Scientist: The target is the DNA mismatch repair protein MutT from Stappiaceae: MGRTTACAFKEAGKQVNPGHTRNIEGRNTISSDLSSPPFRPIIRSTPRAFILHEDKLLVQEKHHADKGLYYTLPGGKQEPGESLEEALKRECLEEIGAEITVGALLHVADLFRLKSEGKERQHQLDFIFSCTVDEDYEPKLGCHPDPHQTATRWISAEDAAHLRPLYVTKLFSLGCTRVPKVYLGPQND

The starting minibinder is: QSPFSGGGDEDDEERALREAPLLEVLMHDASSPEQRRLALRLFERYRRGEMTMAEVLKEFFRSQ

The two are predicted to dock like this:
Amino acid sequence: MGRTTACAFKEAGKQVNPGHTRNIEGRNTISSDLSSPPFRPIIRSTPRAFILHEDKLLVQEKHHADKGLYYTLPGGKQEPGESLEEALKRECLEEIGAEITVGALLHVADLFRLKSEGKERQHQLDFIFSCTVDEDYEPKLGCHPDPHQTATRWISAEDAAHLRPLYVTKLFSLGCTRVPKVYLGPQND
Amino acid sequence: QSPFSGGGDEDDEERALREAPLLEVLMHDASSPEQRRLALRLFERYRRGEMTMAEVLKEFFRSQ
Repeated sequence: MGRTTACAFKEAGKQVNPGHTRNIEGRNTISSDLSSPPFRPIIRSTPRAFILHEDKLLVQEKHHADKGLYYTLPGGKQEPGESLEEALKRECLEEIGAEITVGALLHVADLFRLKSEGKERQHQLDFIFSCTVDEDYEPKLGCHPDPHQTATRWISAEDAAHLRPLYVTKLFSLGCTRVPKVYLGPQND
Repeated sequence: QSPFSGGGDEDDEERALREAPLLEVLMHDASSPEQRRLALRLFERYRRGEMTMAEVLKEFFRSQ
């Protein structure tokens, strides 16, 4: 990455939401599982970049000792004071060293994830944006890659089963234009 | 295309690890007995080399 200035823009990711430290959104939901663990008290907003080039998807490769190989879309948690687009540009620069162009909002999902060895659930709103990278971009690690990230790469549909969260596998396998609904509803990972 | 080594040199554990992500996706999204039966049929065709991972995923998701 020849853009060291971009890495210098990274701020420590403090989750400062003074009006949301304890809110009603943290209650248990009955709609997905009657015995489910409680939700953490915060709903996170998480923009993600869906970057297609010649039928390949740009992803972060991750390895976990117990889960093995999996792929994720670049992006991450929105910080207070950022727009979703600002957060997405910052995360892509930090994680994959890419200056992206943010296009249309393709999908929104309520993603429910198990955390703390299954003792809690995290509720995040995923915002999937169509994005592009510069023509000369070469996949690389940014200056602050995600935990377990080992590479950035273009994948084809033959690797789609490795995508997480699992609803992203469907989006890539069918193609975004074949999933007409913007709001995808609740998704469990 | 698989990040793992393929072909006839795989042992059973390596094959299971290579196949597990596809099975996980299919079983996660199979919400009815009919969809579970389709998922298993498609997975078996994949294991026999009759369909690629991409073909299985596309056919399965189109059925929803």

Colleague: Every structure and every shift in binding described here is a prediction, with nothing measured.

Scientist: What does V25T do in the binder's first helix?

Colleague: It is predicted to bind worse. Val25 rests against the target's Ala161 and Thr169, whereas threonine only grazes them, along with Arg164 and Leu166. The two side chains are similar in size, so the site probably prefers a methyl to a hydroxyl.

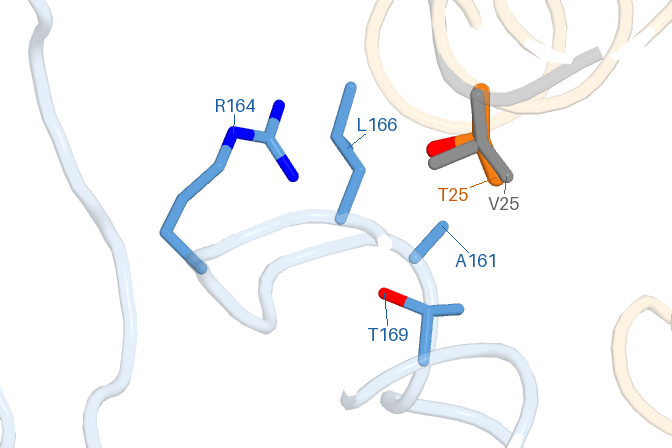
V25T beside target Ala161, Arg164, Leu166 and Thr169, with the old side chain gray, the new one orange and target residues blue. These views use one predicted model apiece and draw its polar contacts as dashes; the text follows the consensus of the predictions, so the two can differ.

Scientist: And A54N, in the third helix?

Colleague: That variant scores below the parent. Asparagine keeps alanine's packing against target Ala157 and Glu158 and its backbone hydrogen bond to Glu158, so the contacts don't explain the loss.

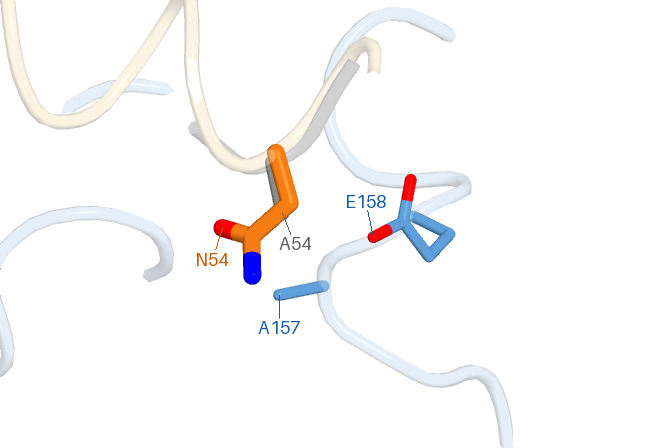
A54N with target Ala157 and Glu158.

Scientist: What about Q1N, at the binder's N-terminus?

Colleague: Predicted binding is about the same. Gln1 only brushes target Asp159, and the shorter asparagine has no lasting contact, so there seems little to lose.

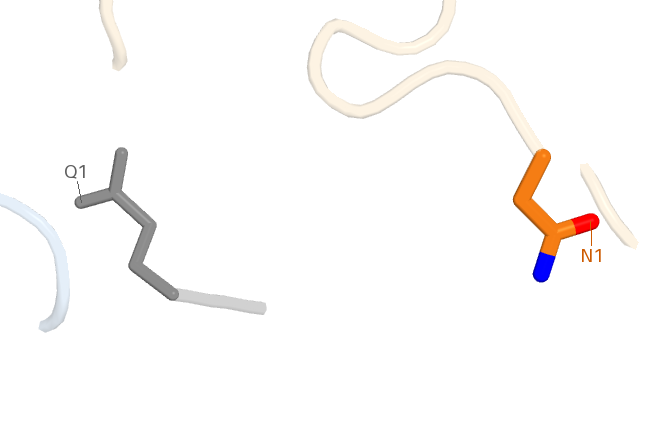
Q1N, with the old binder laid onto the new pose and no target residue close enough to draw.

Scientist: How does M51R fare, in the loop before the third helix?

Colleague: It scores about level with the parent. Neither methionine nor arginine steadily engages the target, and the starting design remains the parent.

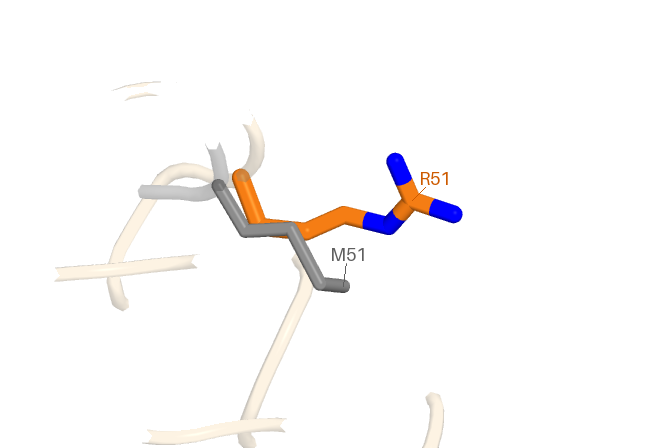
M51R, with no target residue close enough to draw.

Scientist: And F61Q, in the third helix?

Colleague: This change is expected to reduce affinity sharply. Phe61 lies across target Thr169, Lys170, Ser173 and Leu174, and with glutamine the binder cannot be placed reliably. The ring is probably a hydrophobic anchor that a flexible, polar amide cannot replace.

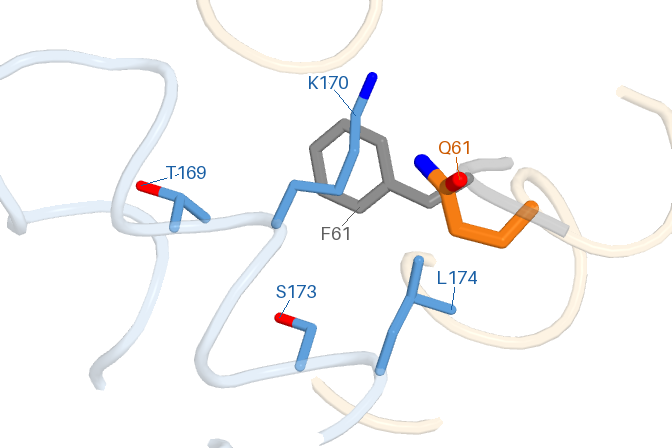
F61Q with target Thr169, Lys170, Ser173 and Leu174.

Scientist: What happens with P21W, in the first helix?

Colleague: It is predicted to bind worse. Tryptophan keeps proline's contacts with target Ala161 and His162 and adds Tyr70 and Arg164. However, binder His28 loses its hydrogen bond to the backbone of target Asn188, and binder Ala54 loses its packing and hydrogen bond with target Glu158. Fitting the bulky ring may shift the whole binder.

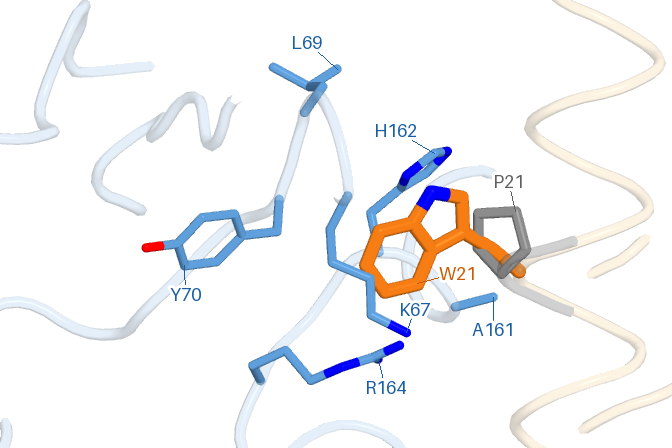
P21W with target residues including Tyr70, Ala161, His162 and Arg164.

Scientist: Back in the third helix, what does A54T do?

Colleague: It is expected to reduce affinity. Threonine still touches target Ala157 and hydrogen-bonds to both the backbone and side chain of Glu158, but gives up alanine's packing on that glutamate. The polar bonds apparently don't make up for alanine's close fit.

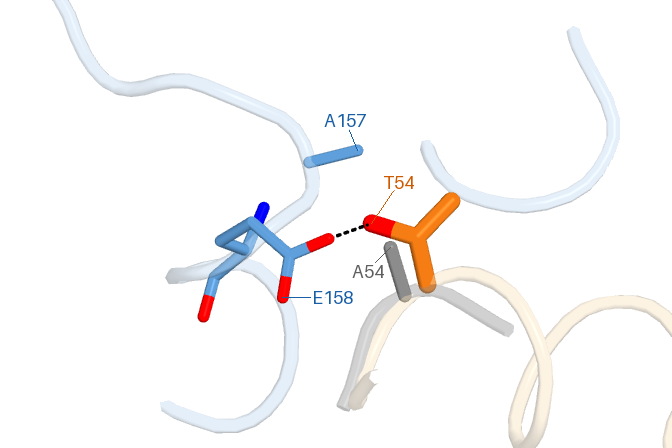
A54T with target Ala157 and Glu158.

Scientist: And next door, M53A?

Colleague: This variant scores above the parent and replaces it. Alanine keeps the backbone hydrogen bond to target Glu158 but sheds methionine's packing against Asp159 and Ala161. Binder Leu57 also leaves target Ala161. Since contacts are only lost, they don't account for the gain.

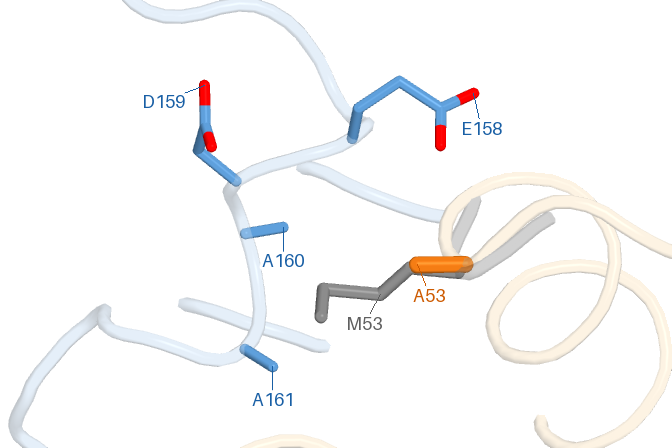
M53A with target Glu158, Asp159, Ala160 and Ala161.

Scientist: On that parent, how does A54L do?

Colleague: It is predicted to bind worse. Leucine reaches target Ser173 as well as Ala157 and Glu158, and binder Leu57 picks up target Ala161 and Ser173. Yet binder residues 53 and 54 both lose their backbone hydrogen bonds to Glu158, and binder Phe61 slips off Ser173. Taken with asparagine and threonine, this suggests position 54 has little room beyond a methyl.

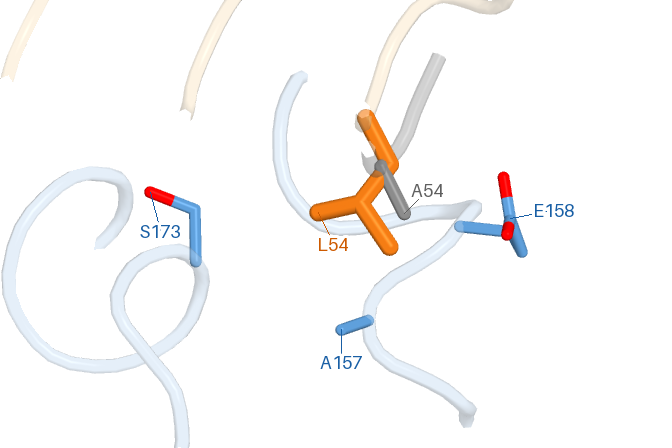
A54L with target Ala157, Glu158 and Ser173.

Scientist: What about K58R, a turn further along?

Colleague: Expected affinity hardly moves, so lysine stays. Both positive side chains merely skim target Ser173 and Leu174.

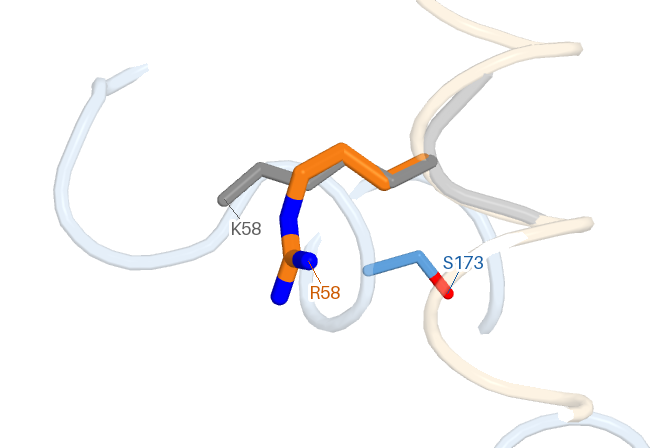
K58R with target Ser173.

Scientist: And P21R, in the first helix?

Colleague: That is expected to enhance affinity, and it joins M53A in the parent. Arginine retains the packing against target Ala161 and His162 and hydrogen-bonds to the backbone of Lys67 and Leu69. Binder Leu17 now meets target Leu69 and His162, and binder Arg18 forms a salt bridge with target Asp159. These gains seem to outweigh the nearby positive charge of target Arg164 and binder Leu57's lost contact with target Ala160.

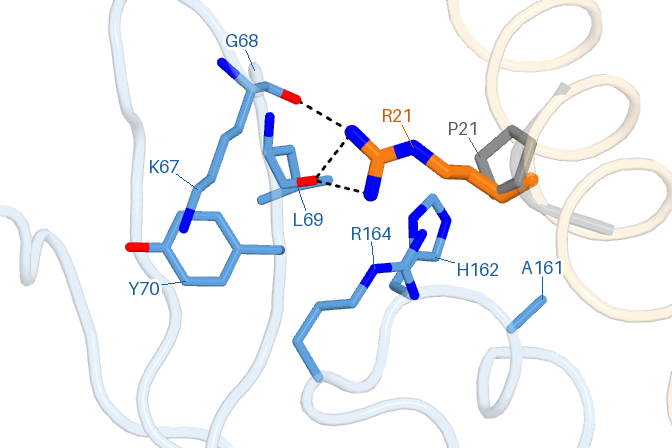
P21R with target residues including Lys67, Leu69, Ala161, His162 and Arg164.

Scientist: What does A53L do in the third helix?

Colleague: It scores about even with the parent and isn't kept. Leucine preserves the contacts with target Glu158 and adds Ala161, while binder Leu57 loses target Thr169. Since leucine is tolerated, size alone is unlikely to explain methionine's poorer showing.

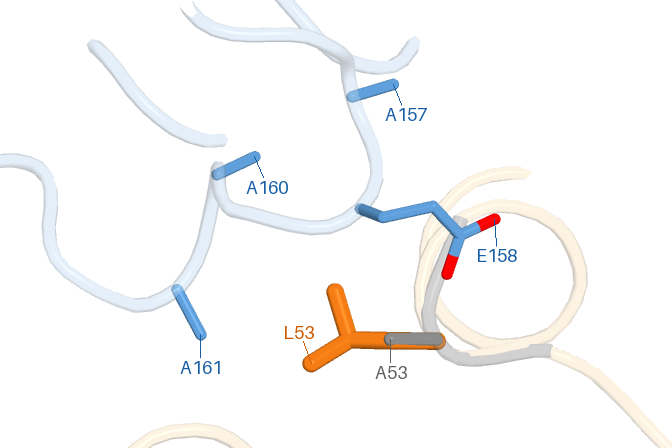
A53L with target Ala157, Glu158, Ala160 and Ala161.

Scientist: And L57I, in the same helix?

Colleague: The variant is predicted to bind worse. Isoleucine keeps target Thr169 and adds Ser173, but binder Phe61 loses both, and binder Leu17 parts from target Leu69. Branching nearer the backbone may disturb how the neighboring ring sits.

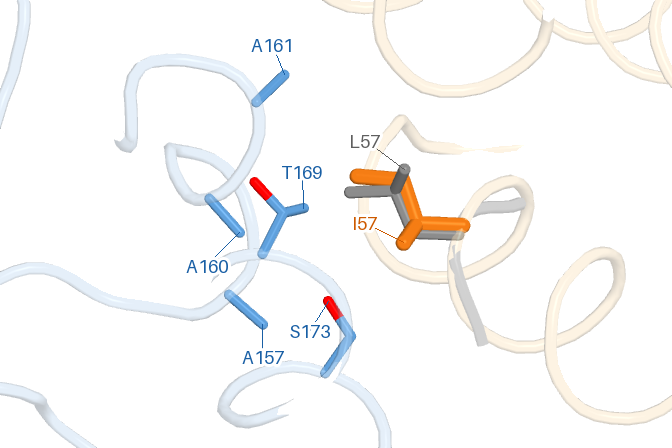
L57I with target residues including Thr169 and Ser173.

Scientist: How does R21E fare?

Colleague: It scores far below the parent. Glutamate still lies against target Ala161 and His162, even hydrogen-bonding to the histidine, but the bonds to the Lys67 and Leu69 backbone disappear. So do binder Leu17's packing and binder Arg18's salt bridge. A likely cause is that a carboxylate cannot donate hydrogen bonds to backbone carbonyls as arginine can.

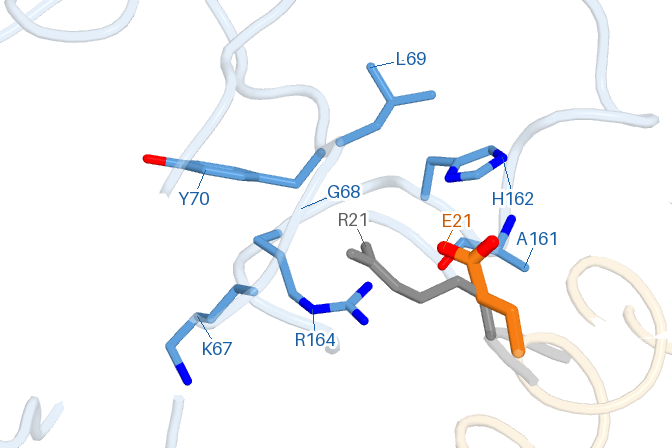
R21E with target residues including Lys67, Leu69, Ala161 and His162.

Scientist: What about R62Q, late in the third helix?

Colleague: Predicted binding is essentially unchanged, and arginine stays. Glutamine removes a positive charge near target Arg178 and makes only glancing contact with it and Leu174, so any repulsion there appears to cost little.

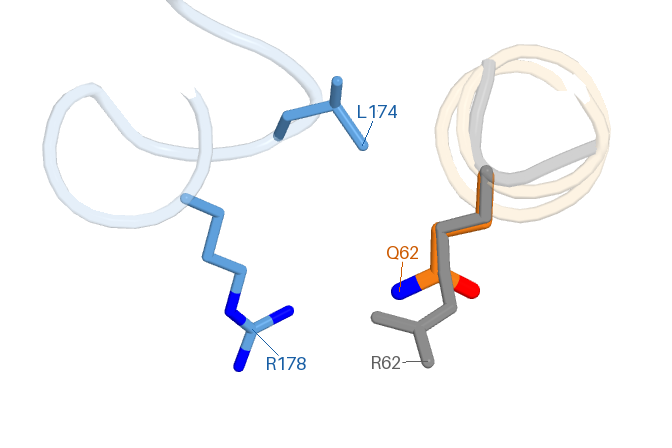
R62Q with target Leu174 and Arg178.

Scientist: And D29F, in the first helix?

Colleague: It is predicted to bind better and becomes the parent. Asp29 has no stable partner, whereas phenylalanine settles against target Leu166. Covering that hydrophobic side chain plausibly outweighs two losses: binder Leu17's contact with target Leu69, and binder Arg18's salt bridge to target Asp159.

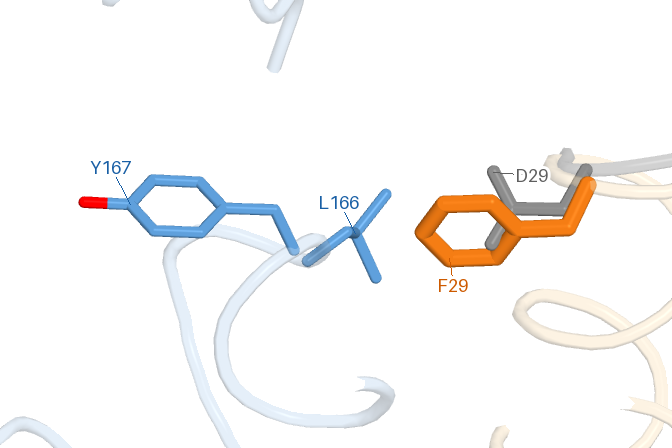
D29F with target Leu166 and Tyr167.

Scientist: With that in place, what does R21W do?

Colleague: It is expected to reduce affinity. Tryptophan presses against target Lys67, Ala161, His162 and Arg164, but lacks the hydrogen bonds arginine makes in this parent to His162 and the Lys67 and Leu69 backbone. Binder Leu17 also loses His162. Broad packing seems a poor substitute for those bonds.

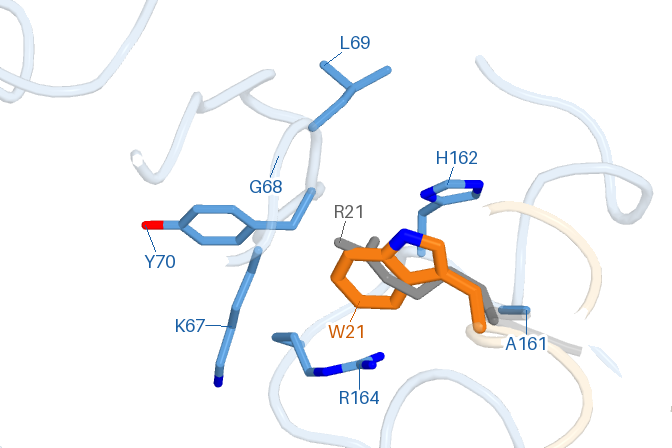
R21W with target residues including Lys67, Leu69, Ala161, His162 and Arg164.

Scientist: And A53S, in the third helix?

Colleague: It scores much like the parent, so alanine stays. The backbone hydrogen bond to target Glu158 persists, fitting a bond that needs no particular side chain. Binder Arg18 regains its salt bridge to target Asp159, without evident benefit.

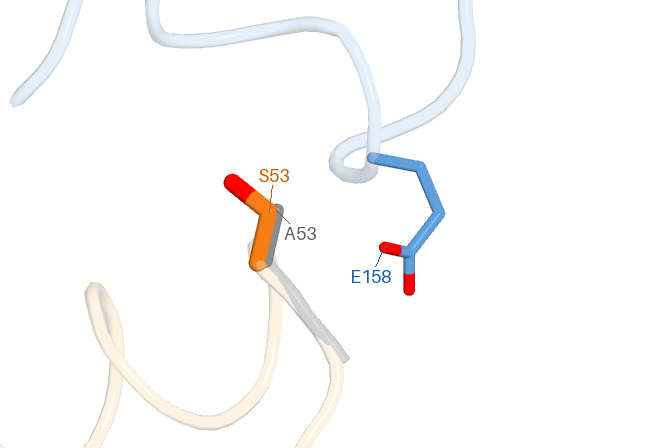
A53S with target Glu158.

Scientist: Which design comes out best overall?

Colleague: P21R+D29F+M53A, which is predicted to bind far better than the start, with a confidently modelled interface. Its sequence is: QSPFSGGGDEDDEERALREARLLEVLMHFASSPEQRRLALRLFERYRRGEMTAAEVLKEFFRSQ

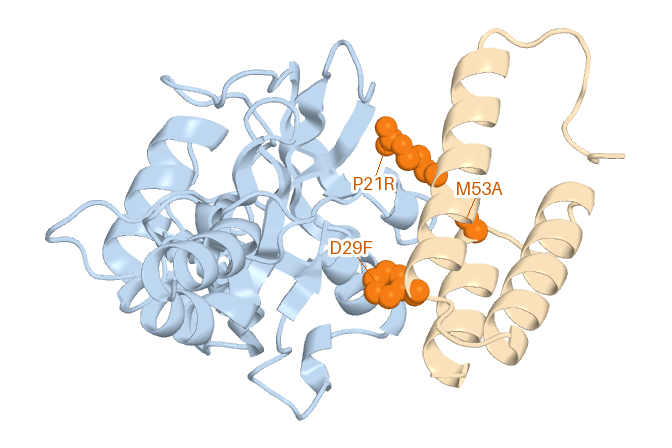
The final complex, with the target pale blue, the binder pale orange and the side chains of P21R+D29F+M53A as orange spheres.

Scientist: So what does this target want from a binder?

Colleague: In the binder's first helix, the predictions favor arginine at 21, a long hydrogen-bond donor that reaches the backbone of target Lys67 and Leu69. They also favor nonpolar side chains at 25 and 29: valine against target Ala161 and Thr169, and phenylalanine against Leu166. Binder Leu17, Glu24 and His28 meet target His162, Arg164 and Leu166 respectively, though no variant tests them.

In the third helix, they favor backbone hydrogen bonds from 53 and 54 to target Glu158, with a small alanine at 54. Alanine, serine and leucine do about equally well at 53. Leucine is preferred at 57, and phenylalanine at 61 to cover the target helix from Thr169 to Leu174. Positions 1, 51, 58 and 62 are indifferent to the changes tried.

The predictions argue against glutamate or tryptophan at 21, polar replacements at 25 or 61, methionine at 53, larger residues at 54 and isoleucine at 57. They also warn against choosing a side chain for its added contacts alone, especially when the hold on target Glu158 or the seating of binder Phe61 suffers.